# Fitting a minibinder to a fimbrial adhesion domain

A tyrosine on one of the target's strands offered a binder two things at once: an aromatic ring to lean against and a hydroxyl group for hydrogen bonding. That target was a fimbrial-type adhesion domain-containing protein from Pseudomonadota, and the binder was a 63-residue miniprotein with two strands and two helices.

Target sequence: MMSVSVTSTAITTLACTTPDVIVPLGSHAATEMGSMGSTTVAVNFHISMNNCPAGLGTGIGGITTVLPAIQYRIDAATTVANSAQSVVTLDSSSSATGVGVQLLDGNGAVMPLATYKTFSGYDTTNGGSYIIPFKARYYRTGNITPGSANTSMTFTMLYQ

Starting binder: MIDGVQIQFIFFLMFDLGDKPENYEELKKHQKKMIEHYKDKMSPETFEEMLKQLEEQLEEAKK

Structure prediction before any mutation:
Amino acid sequence: MMSVSVTSTAITTLACTTPDVIVPLGSHAATEMGSMGSTTVAVNFHISMNNCPAGLGTGIGGITTVLPAIQYRIDAATTVANSAQSVVTLDSSSSATGVGVQLLDGNGAVMPLATYKTFSGYDTTNGGSYIIPFKARYYRTGNITPGSANTSMTFTMLYQ
Amino acid sequence: MIDGVQIQFIFFLMFDLGDKPENYEELKKHQKKMIEHYKDKMSPETFEEMLKQLEEQLEEAKK
Repeated sequence: MMSVSVTSTAITTLACTTPDVIVPLGSHAATEMGSMGSTTVAVNFHISMNNCPAGLGTGIGGITTVLPAIQYRIDAATTVANSAQSVVTLDSSSSATGVGVQLLDGNGAVMPLATYKTFSGYDTTNGGSYIIPFKARYYRTGNITPGSANTSMTFTMLYQ
Repeated sequence: MIDGVQIQFIFFLMFDLGDKPENYEELKKHQKKMIEHYKDKMSPETFEEMLKQLEEQLEEAKK
């Protein structure tokens, strides 16, 4: 992971804050994933967007929408093992093989990686704090050898 | 025109694969690697939370 610090006060004051999230997927036996494409039980998690600014501004003509939408995307910090299923590989601290991590949206559908999605709950008039629900699970990608199985992803916001 | 602020998260996903619980010493080795890998990649608050979860994992493995 690389943290990017922006020193411009104007950019900093226009951003929501998004705390890091730790998602424990639990301990699992390899026998839970008996065939290629098998998964463990999905674990729910949320990304919080705190203190998002309102999308309104003022100009010569009065109040206007300056930030009409918030978009977001999630990227692998490792490699993508299966792009159609949004499966990423384990990180270099891990020792297990044959398993990756699949990202799902809050409804359990595959959440596409590296793709901007519009956040539908943004209140452009007032701003506010929001939660985006997701799920994650282990996904079998090959013959499994036991070990630790950790990975990371990045969440990126774009205001437009 | 595109104006934006990019904010990165780290999702830390912990899993122990096997037919039997990993022995205590192997679990400690894996945790040490994870700690070294992530110590410079997360906020101090999140790193402390990870350490707490790792300690709980160790205590559960004793049982």

All structures and binding effects described here were computed, not measured.

At the start, the binder's Met14 backbone hydrogen-bonded to that tyrosine, the target's Tyr138, while the binder's Leu17 rested on target His28 and Val99. Each variant was built from the best design so far, the working design, and compared with it.

## Phenylalanine 15 to glycine

Removing this ring left predicted binding about the same. The binder's Phe15 had only grazed the target, whereas Gly15 hydrogen-bonded through its backbone to target Tyr138, Ala149 and Asn150. The pose shifted, however, and binder Met14 lost its own bond to Tyr138, so gains may have offset losses. The starting binder remained the working design.

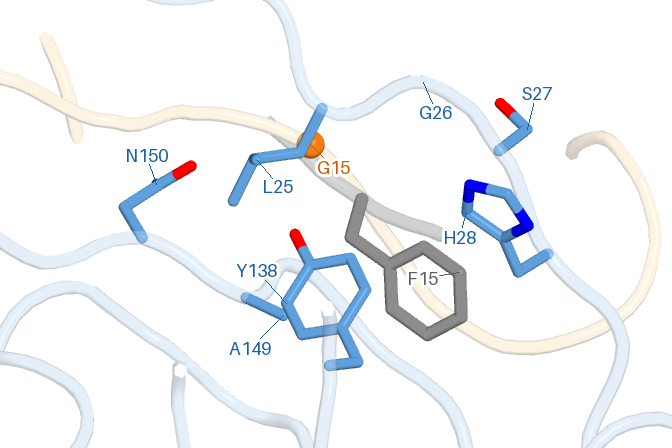
Phenylalanine 15 to glycine near target Tyr138, Ala149 and Asn150, with the old side chain gray, the new residue orange and the target blue. In every panel, a dashed line is a polar contact in that particular model; the description keeps to bonds found in a majority of the models.

## Aspartate 3 to asparagine, glutamine 8 to asparagine, aspartate 16 to alanine, glutamate 26 to isoleucine

Together, these mutations were predicted to strengthen binding. None of the original residues had held the target firmly. Now the binder's Asn3 paired backbones with target Tyr159, and its Asn8 paired with target Phe155 while hydrogen-bonding to Thr18 and Pro19. A short amide may suit those nearby polar groups. Binder Ile26 added nonpolar contact with target Pro146 and Gly147, while binder Ala16 stayed peripheral. No single mutation could be credited, and all four were carried forward.

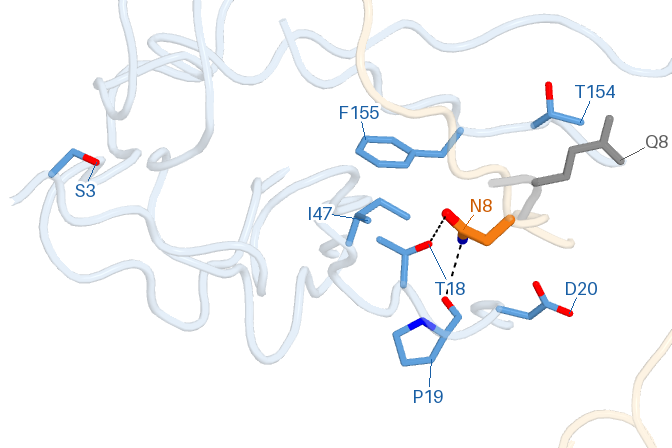
Glutamine 8 to asparagine beside target Thr18, Pro19 and Phe155.

## Asparagine 3 to glutamine, glutamine 6 to methionine, glutamate 22 to valine

This variant came out behind in the prediction. Binder positions 3 and 6 kept their backbone bonds, and the methionine added contact with target Ala15, but the valine lost the glutamate's faint touch on target Pro146. The binder's first helix also gave up contacts with target Gly147 and Ser93, which may have contributed. The mutations were dropped.

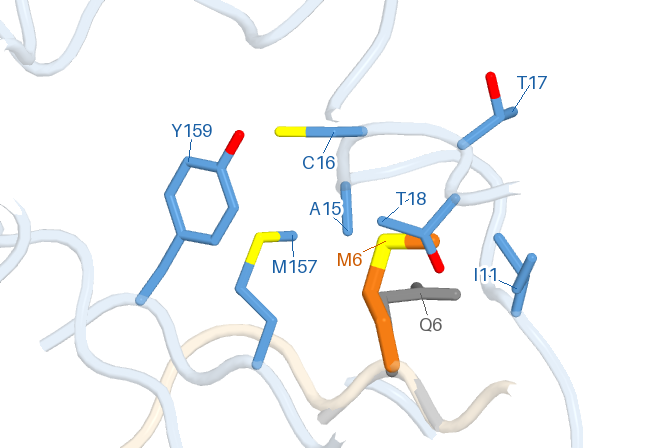
Glutamine 6 to methionine near target Ala15 and Met157.

## Isoleucine 10 to tryptophan, leucine 13 to glutamine, glutamine 53 to valine

The predicted effect of this trio was negative, and it was set aside. The binder's Trp10 reached beyond target Phe45 and Ile47 to more hydrophobic residues, including Ile74 and Phe134, though such a large ring could also crowd them. Binder Gln13 lost the leucine's packing on target Ile22 and Asn150, and binder Leu17 lost contact with target His28, Val99 and Gly147. Binder position 53 still touched target Pro24.

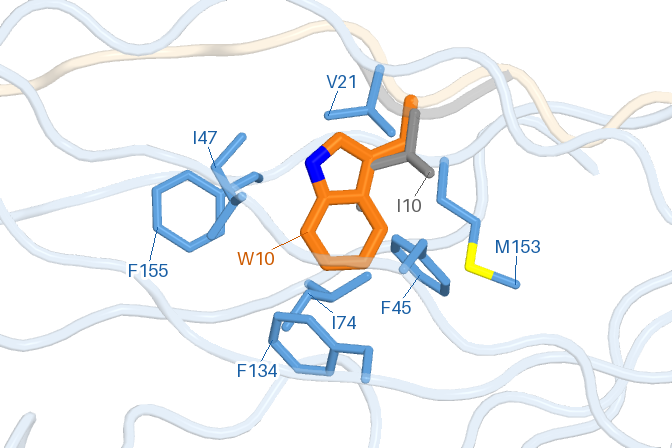
Isoleucine 10 to tryptophan among target Phe45, Ile47, Ile74 and Phe134.

## Methionine 1 to isoleucine, leucine 17 to arginine, aspartate 19 to glutamate

These changes were predicted to weaken binding sharply and were discarded. No reliable complex emerged. The binder's Met1 and Asp19 had been marginal, but its Leu17 had nestled against target His28, Val99 and Ile144. A charge in that largely nonpolar spot was the likeliest cause, although arginine was not tested alone.

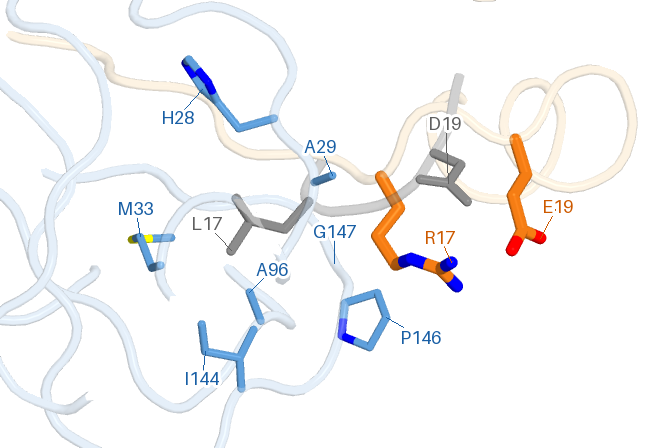
Leucine 17 to arginine and aspartate 19 to glutamate, overlaid on the earlier pose near target His28, Ala29 and Ile144.

## Alanine 16 to leucine

The larger side chain was expected to hurt binding. Where alanine had hardly touched, the binder's Leu16 settled on target His28, Ala96 and Val99 and bonded to Gly147. Binder Leu17 lost its hold on the last two, and binder Gly18 lost its bond to target His28. The neighboring leucines apparently competed for one site, and alanine stayed.

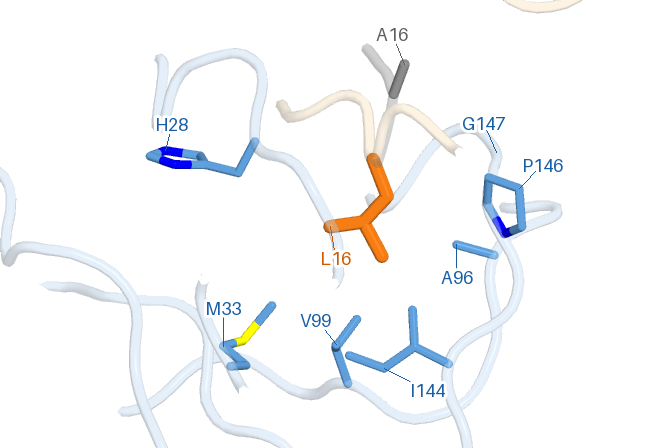
Alanine 16 to leucine beside target His28, Ala96 and Val99.

## Isoleucine 2 to tyrosine, valine 5 to tryptophan, leucine 13 to tyrosine, histidine 37 to serine

This set fell far behind in the prediction, with no dependable placement for the binder. Binder Ile2 and Val5 had flanked target Leu158, binder Leu13 had touched target Ile22 and Asn150, and binder His37 had met target Ser93. Three new aromatic rings may have been too bulky, but the cause could not be separated out. None of the mutations was kept.

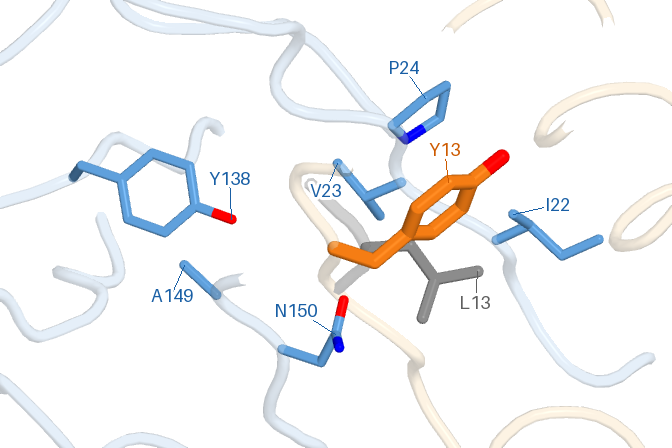
Leucine 13 to tyrosine near target Ile22, Pro24 and Asn150.

## Asparagine 23 to histidine

This helix mutation was predicted to boost binding. The binder's Asn23 had merely brushed target Ser27 and His28. Histidine lay against both and hydrogen-bonded to the His28 backbone, suggesting that a flat, polar ring fitted this loop well. It joined the working design.

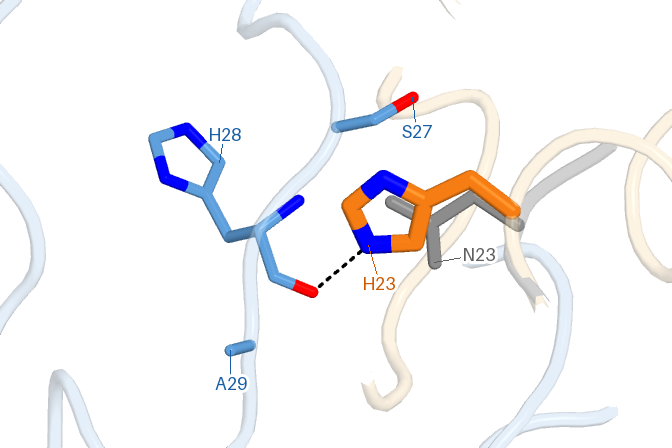
Asparagine 23 to histidine beside target Ser27, His28 and Ala29.

## Phenylalanine 9 to valine

The smaller residue came out ahead in the prediction and was retained. The binder's Val9 gave up the ring's contact with target Thr154 but kept its backbone bonds to Asp20 and Val21. Further along the strand, binder Asn3 gained packing on target Tyr159 and Gln160, and binder Gln6 bonded to target Cys16. Valine favors strand geometry and may have helped the whole segment settle.

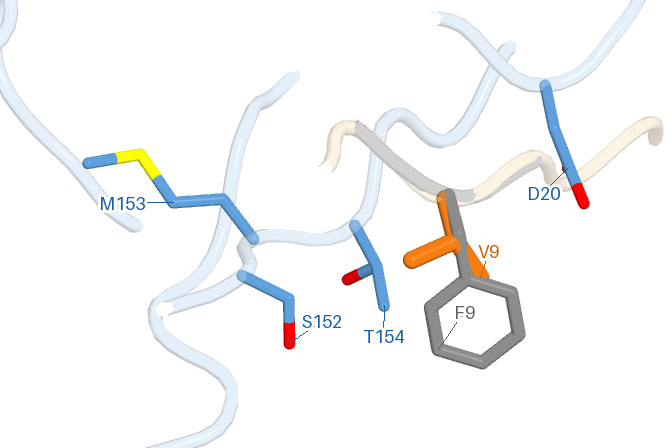
Phenylalanine 9 to valine near target Asp20 and Thr154.

## Leucine 13 to glycine

On its own, this mutation was predicted to diminish binding. The binder's Leu13 had packed against target Ile22 and Asn150 and paired with Val23 and Leu25. Gly13 instead bonded to target Tyr138, Ala149 and Asn150, the partners of binder Met14, while binder Val5 moved onto target Met157. The strand seemed to have slipped by one residue, so leucine remained.

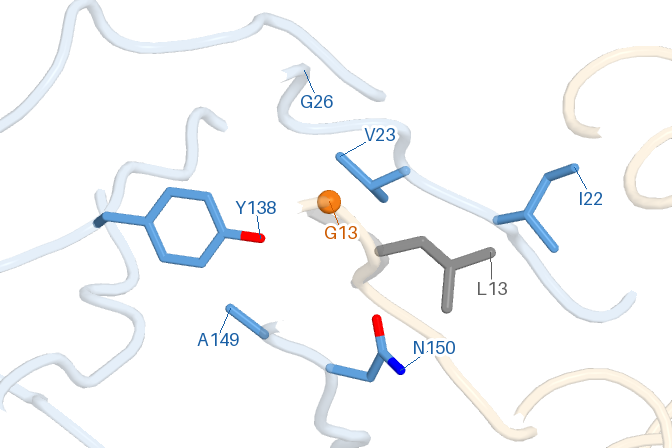
Leucine 13 to glycine near target Val23, Tyr138 and Asn150.

## Glycine 4 to asparagine, valine 9 to leucine, methionine 14 to proline, leucine 17 to isoleucine

The combination was expected to hurt binding and was not adopted. Binder Asn4 and Leu9 added packing on target Tyr159 and Thr154, respectively. But binder Pro14 lost methionine's bonds to target Tyr138, Ala149 and Asn150, plausibly in part because proline has no backbone hydrogen to donate. Binder Ile17 touched target Tyr138 in place of the broader patch that leucine had covered.

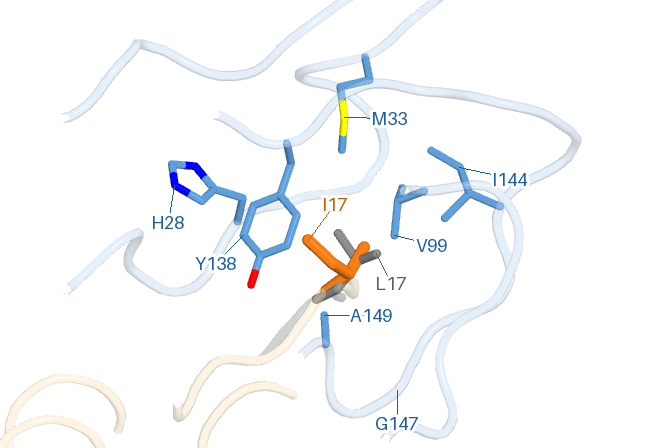
Leucine 17 to isoleucine near target His28, Val99 and Tyr138.

## Phenylalanine 12 to isoleucine, phenylalanine 15 to glycine, glutamine 57 to glutamate

Here the predicted effect was strongly negative, and the binder's position became uncertain. Binder Phe12 had filled a hydrophobic pocket including target Val23, Leu25, Phe45 and Val101. Binder Phe15 had rested on target Pro24, and binder Gln57 had hydrogen-bonded to target Ser27. All three sites changed at once, leaving the cause unresolved and the working design as it was.

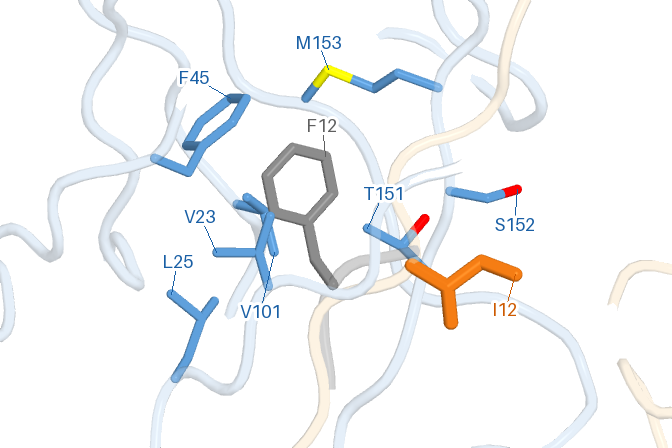
Phenylalanine 12 to isoleucine, overlaid on the earlier pose among target Val23, Leu25, Phe45 and Val101.

## Glycine 4 to lysine

Lysine was predicted to weaken binding. It preserved the backbone bond to target Tyr159 and added packing there and on Ala15, but binder Ile2 and Asn3 lost their packing on the target's last three residues. A side chain here may have nudged the binder's tip out of place, so glycine was kept.

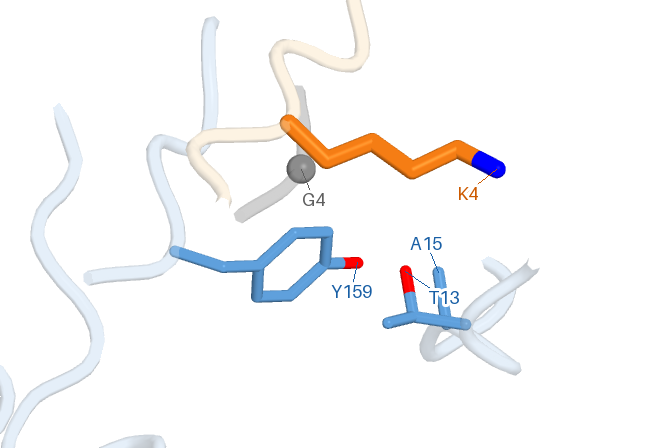
Glycine 4 to lysine beside target Ala15 and Tyr159.

## Phenylalanine 12 to isoleucine, leucine 13 to glycine, phenylalanine 15 to glycine

Made together, these mutations were predicted to boost binding, and all were carried forward. The binder's Ile12 occupied the pocket, though without reaching target Phe45. This time binder Gly13 kept the backbone bonds to target Val23 and Leu25, while binder Gly15 left target Pro24 and Gly26 to bond with Tyr138 and Ala149.

Each mutation had appeared earlier without a predicted gain. Their benefit therefore seemed to depend on context, perhaps because two flexible glycines let the backbone rearrange around a smaller anchor.

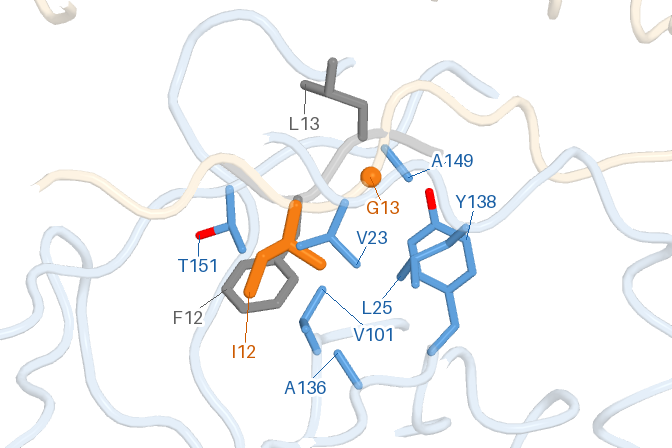
Phenylalanine 12 to isoleucine and leucine 13 to glycine among target Val23, Leu25, Val101 and Tyr138.

## Isoleucine 12 to phenylalanine

Restoring the ring was predicted to diminish binding greatly. The binder's Phe12 did not return to the pocket. It lay on target Ile22, Val23, Pro24 and Asn150, roughly where binder Leu13 once sat, and the strand again appeared to slip. Phenylalanine had fitted before the glycines arrived, but with them present, isoleucine seemed necessary to hold the alignment. It stayed.

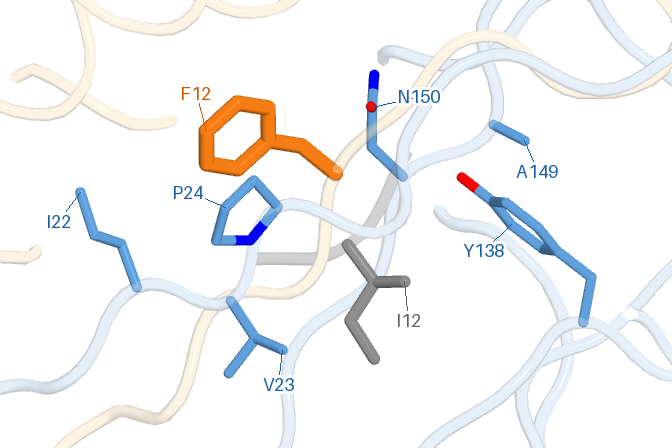
Isoleucine 12 to phenylalanine, with the old binder overlaid on the new pose near target Ile22, Pro24 and Asn150.

## Phenylalanine 11 to isoleucine, leucine 17 to arginine, glycine 18 to alanine, leucine 27 to tyrosine

This variant landed far behind in the prediction and was dropped, with no trustworthy binding arrangement. Binder Phe11 had paired with target Val21 and Val23, binder Gly18 had bonded to target His28, and binder Leu27 had been peripheral. Arginine again replaced the binder leucine near target Val99, deepening the suspicion against it without isolating its effect.

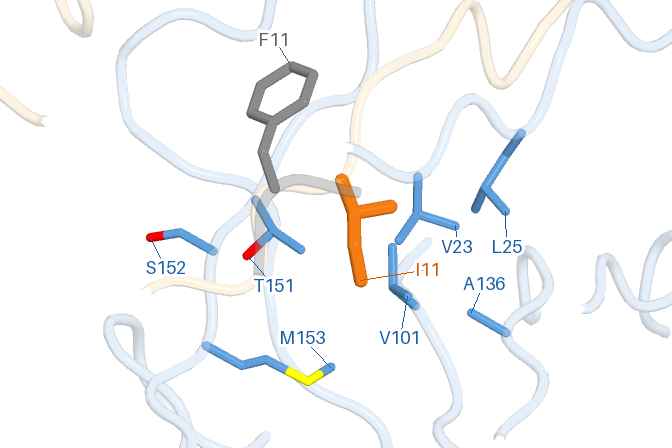
Phenylalanine 11 to isoleucine near target Val23, Thr151 and Met153.

## Methionine 1 to glutamine

Swapping the binder's first residue made essentially no predicted difference. Both side chains only skimmed target Gln160, and glutamine also grazed Val66, so this end probably contributed little. Methionine was retained.

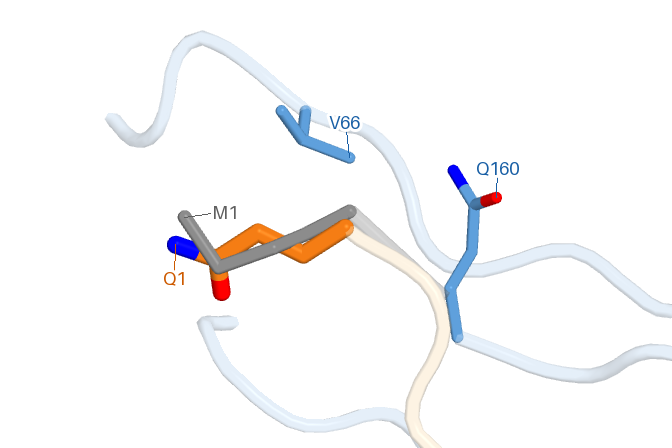
Methionine 1 to glutamine near target Val66 and Gln160.

## What the target wanted

The best design was the one that added Ile12, Gly13 and Gly15 to the binder's earlier Asn3, Asn8, Val9, Ala16, His23 and Ile26. It came out far ahead of the start in the prediction, with a confidently modelled interface.

Final binder: MINGVQINVIFIGMGALGDKPEHYEILKKHQKKMIEHYKDKMSPETFEEMLKQLEEQLEEAKK

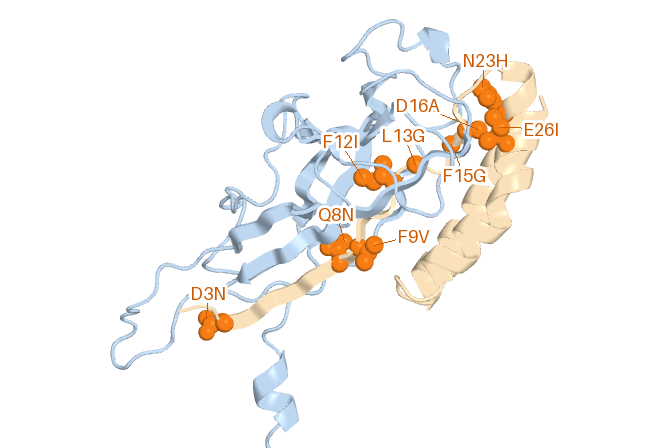
The final complex, with the target pale blue, the binder pale orange and the side chains that differ from the start as orange spheres.

The predictions favored a binder strand paired on both sides, with target residues 151 to 159 along one edge and 21 to 25 along the other. Hydrophobic anchors pointed into the target: binder Ile10 toward Phe45, Ile47 and Phe155, binder Ile12 toward Val23, Leu25 and Val101, and binder Leu17 toward Val99 and Tyr138.

Between the anchors, the preferred binder residues were compact: glycine at 4, valine at 9, alanine at 16, and glycines at 13 and 15 when accompanied by Ile12. Polar side chains suited the margins, with binder Asn8 at target Thr18 and binder His23 at the target's His28 loop.

The predictions argued against lysine at binder position 4, a competing leucine at 16, glycine at 13 alone, and phenylalanine at 12 beside the two glycines. Arginine at 17 and proline at 14 also looked unfavorable, though both were tried only in combinations. Overall, keeping the strand aligned and its anchors seated appeared to matter more than adding contact with bigger side chains.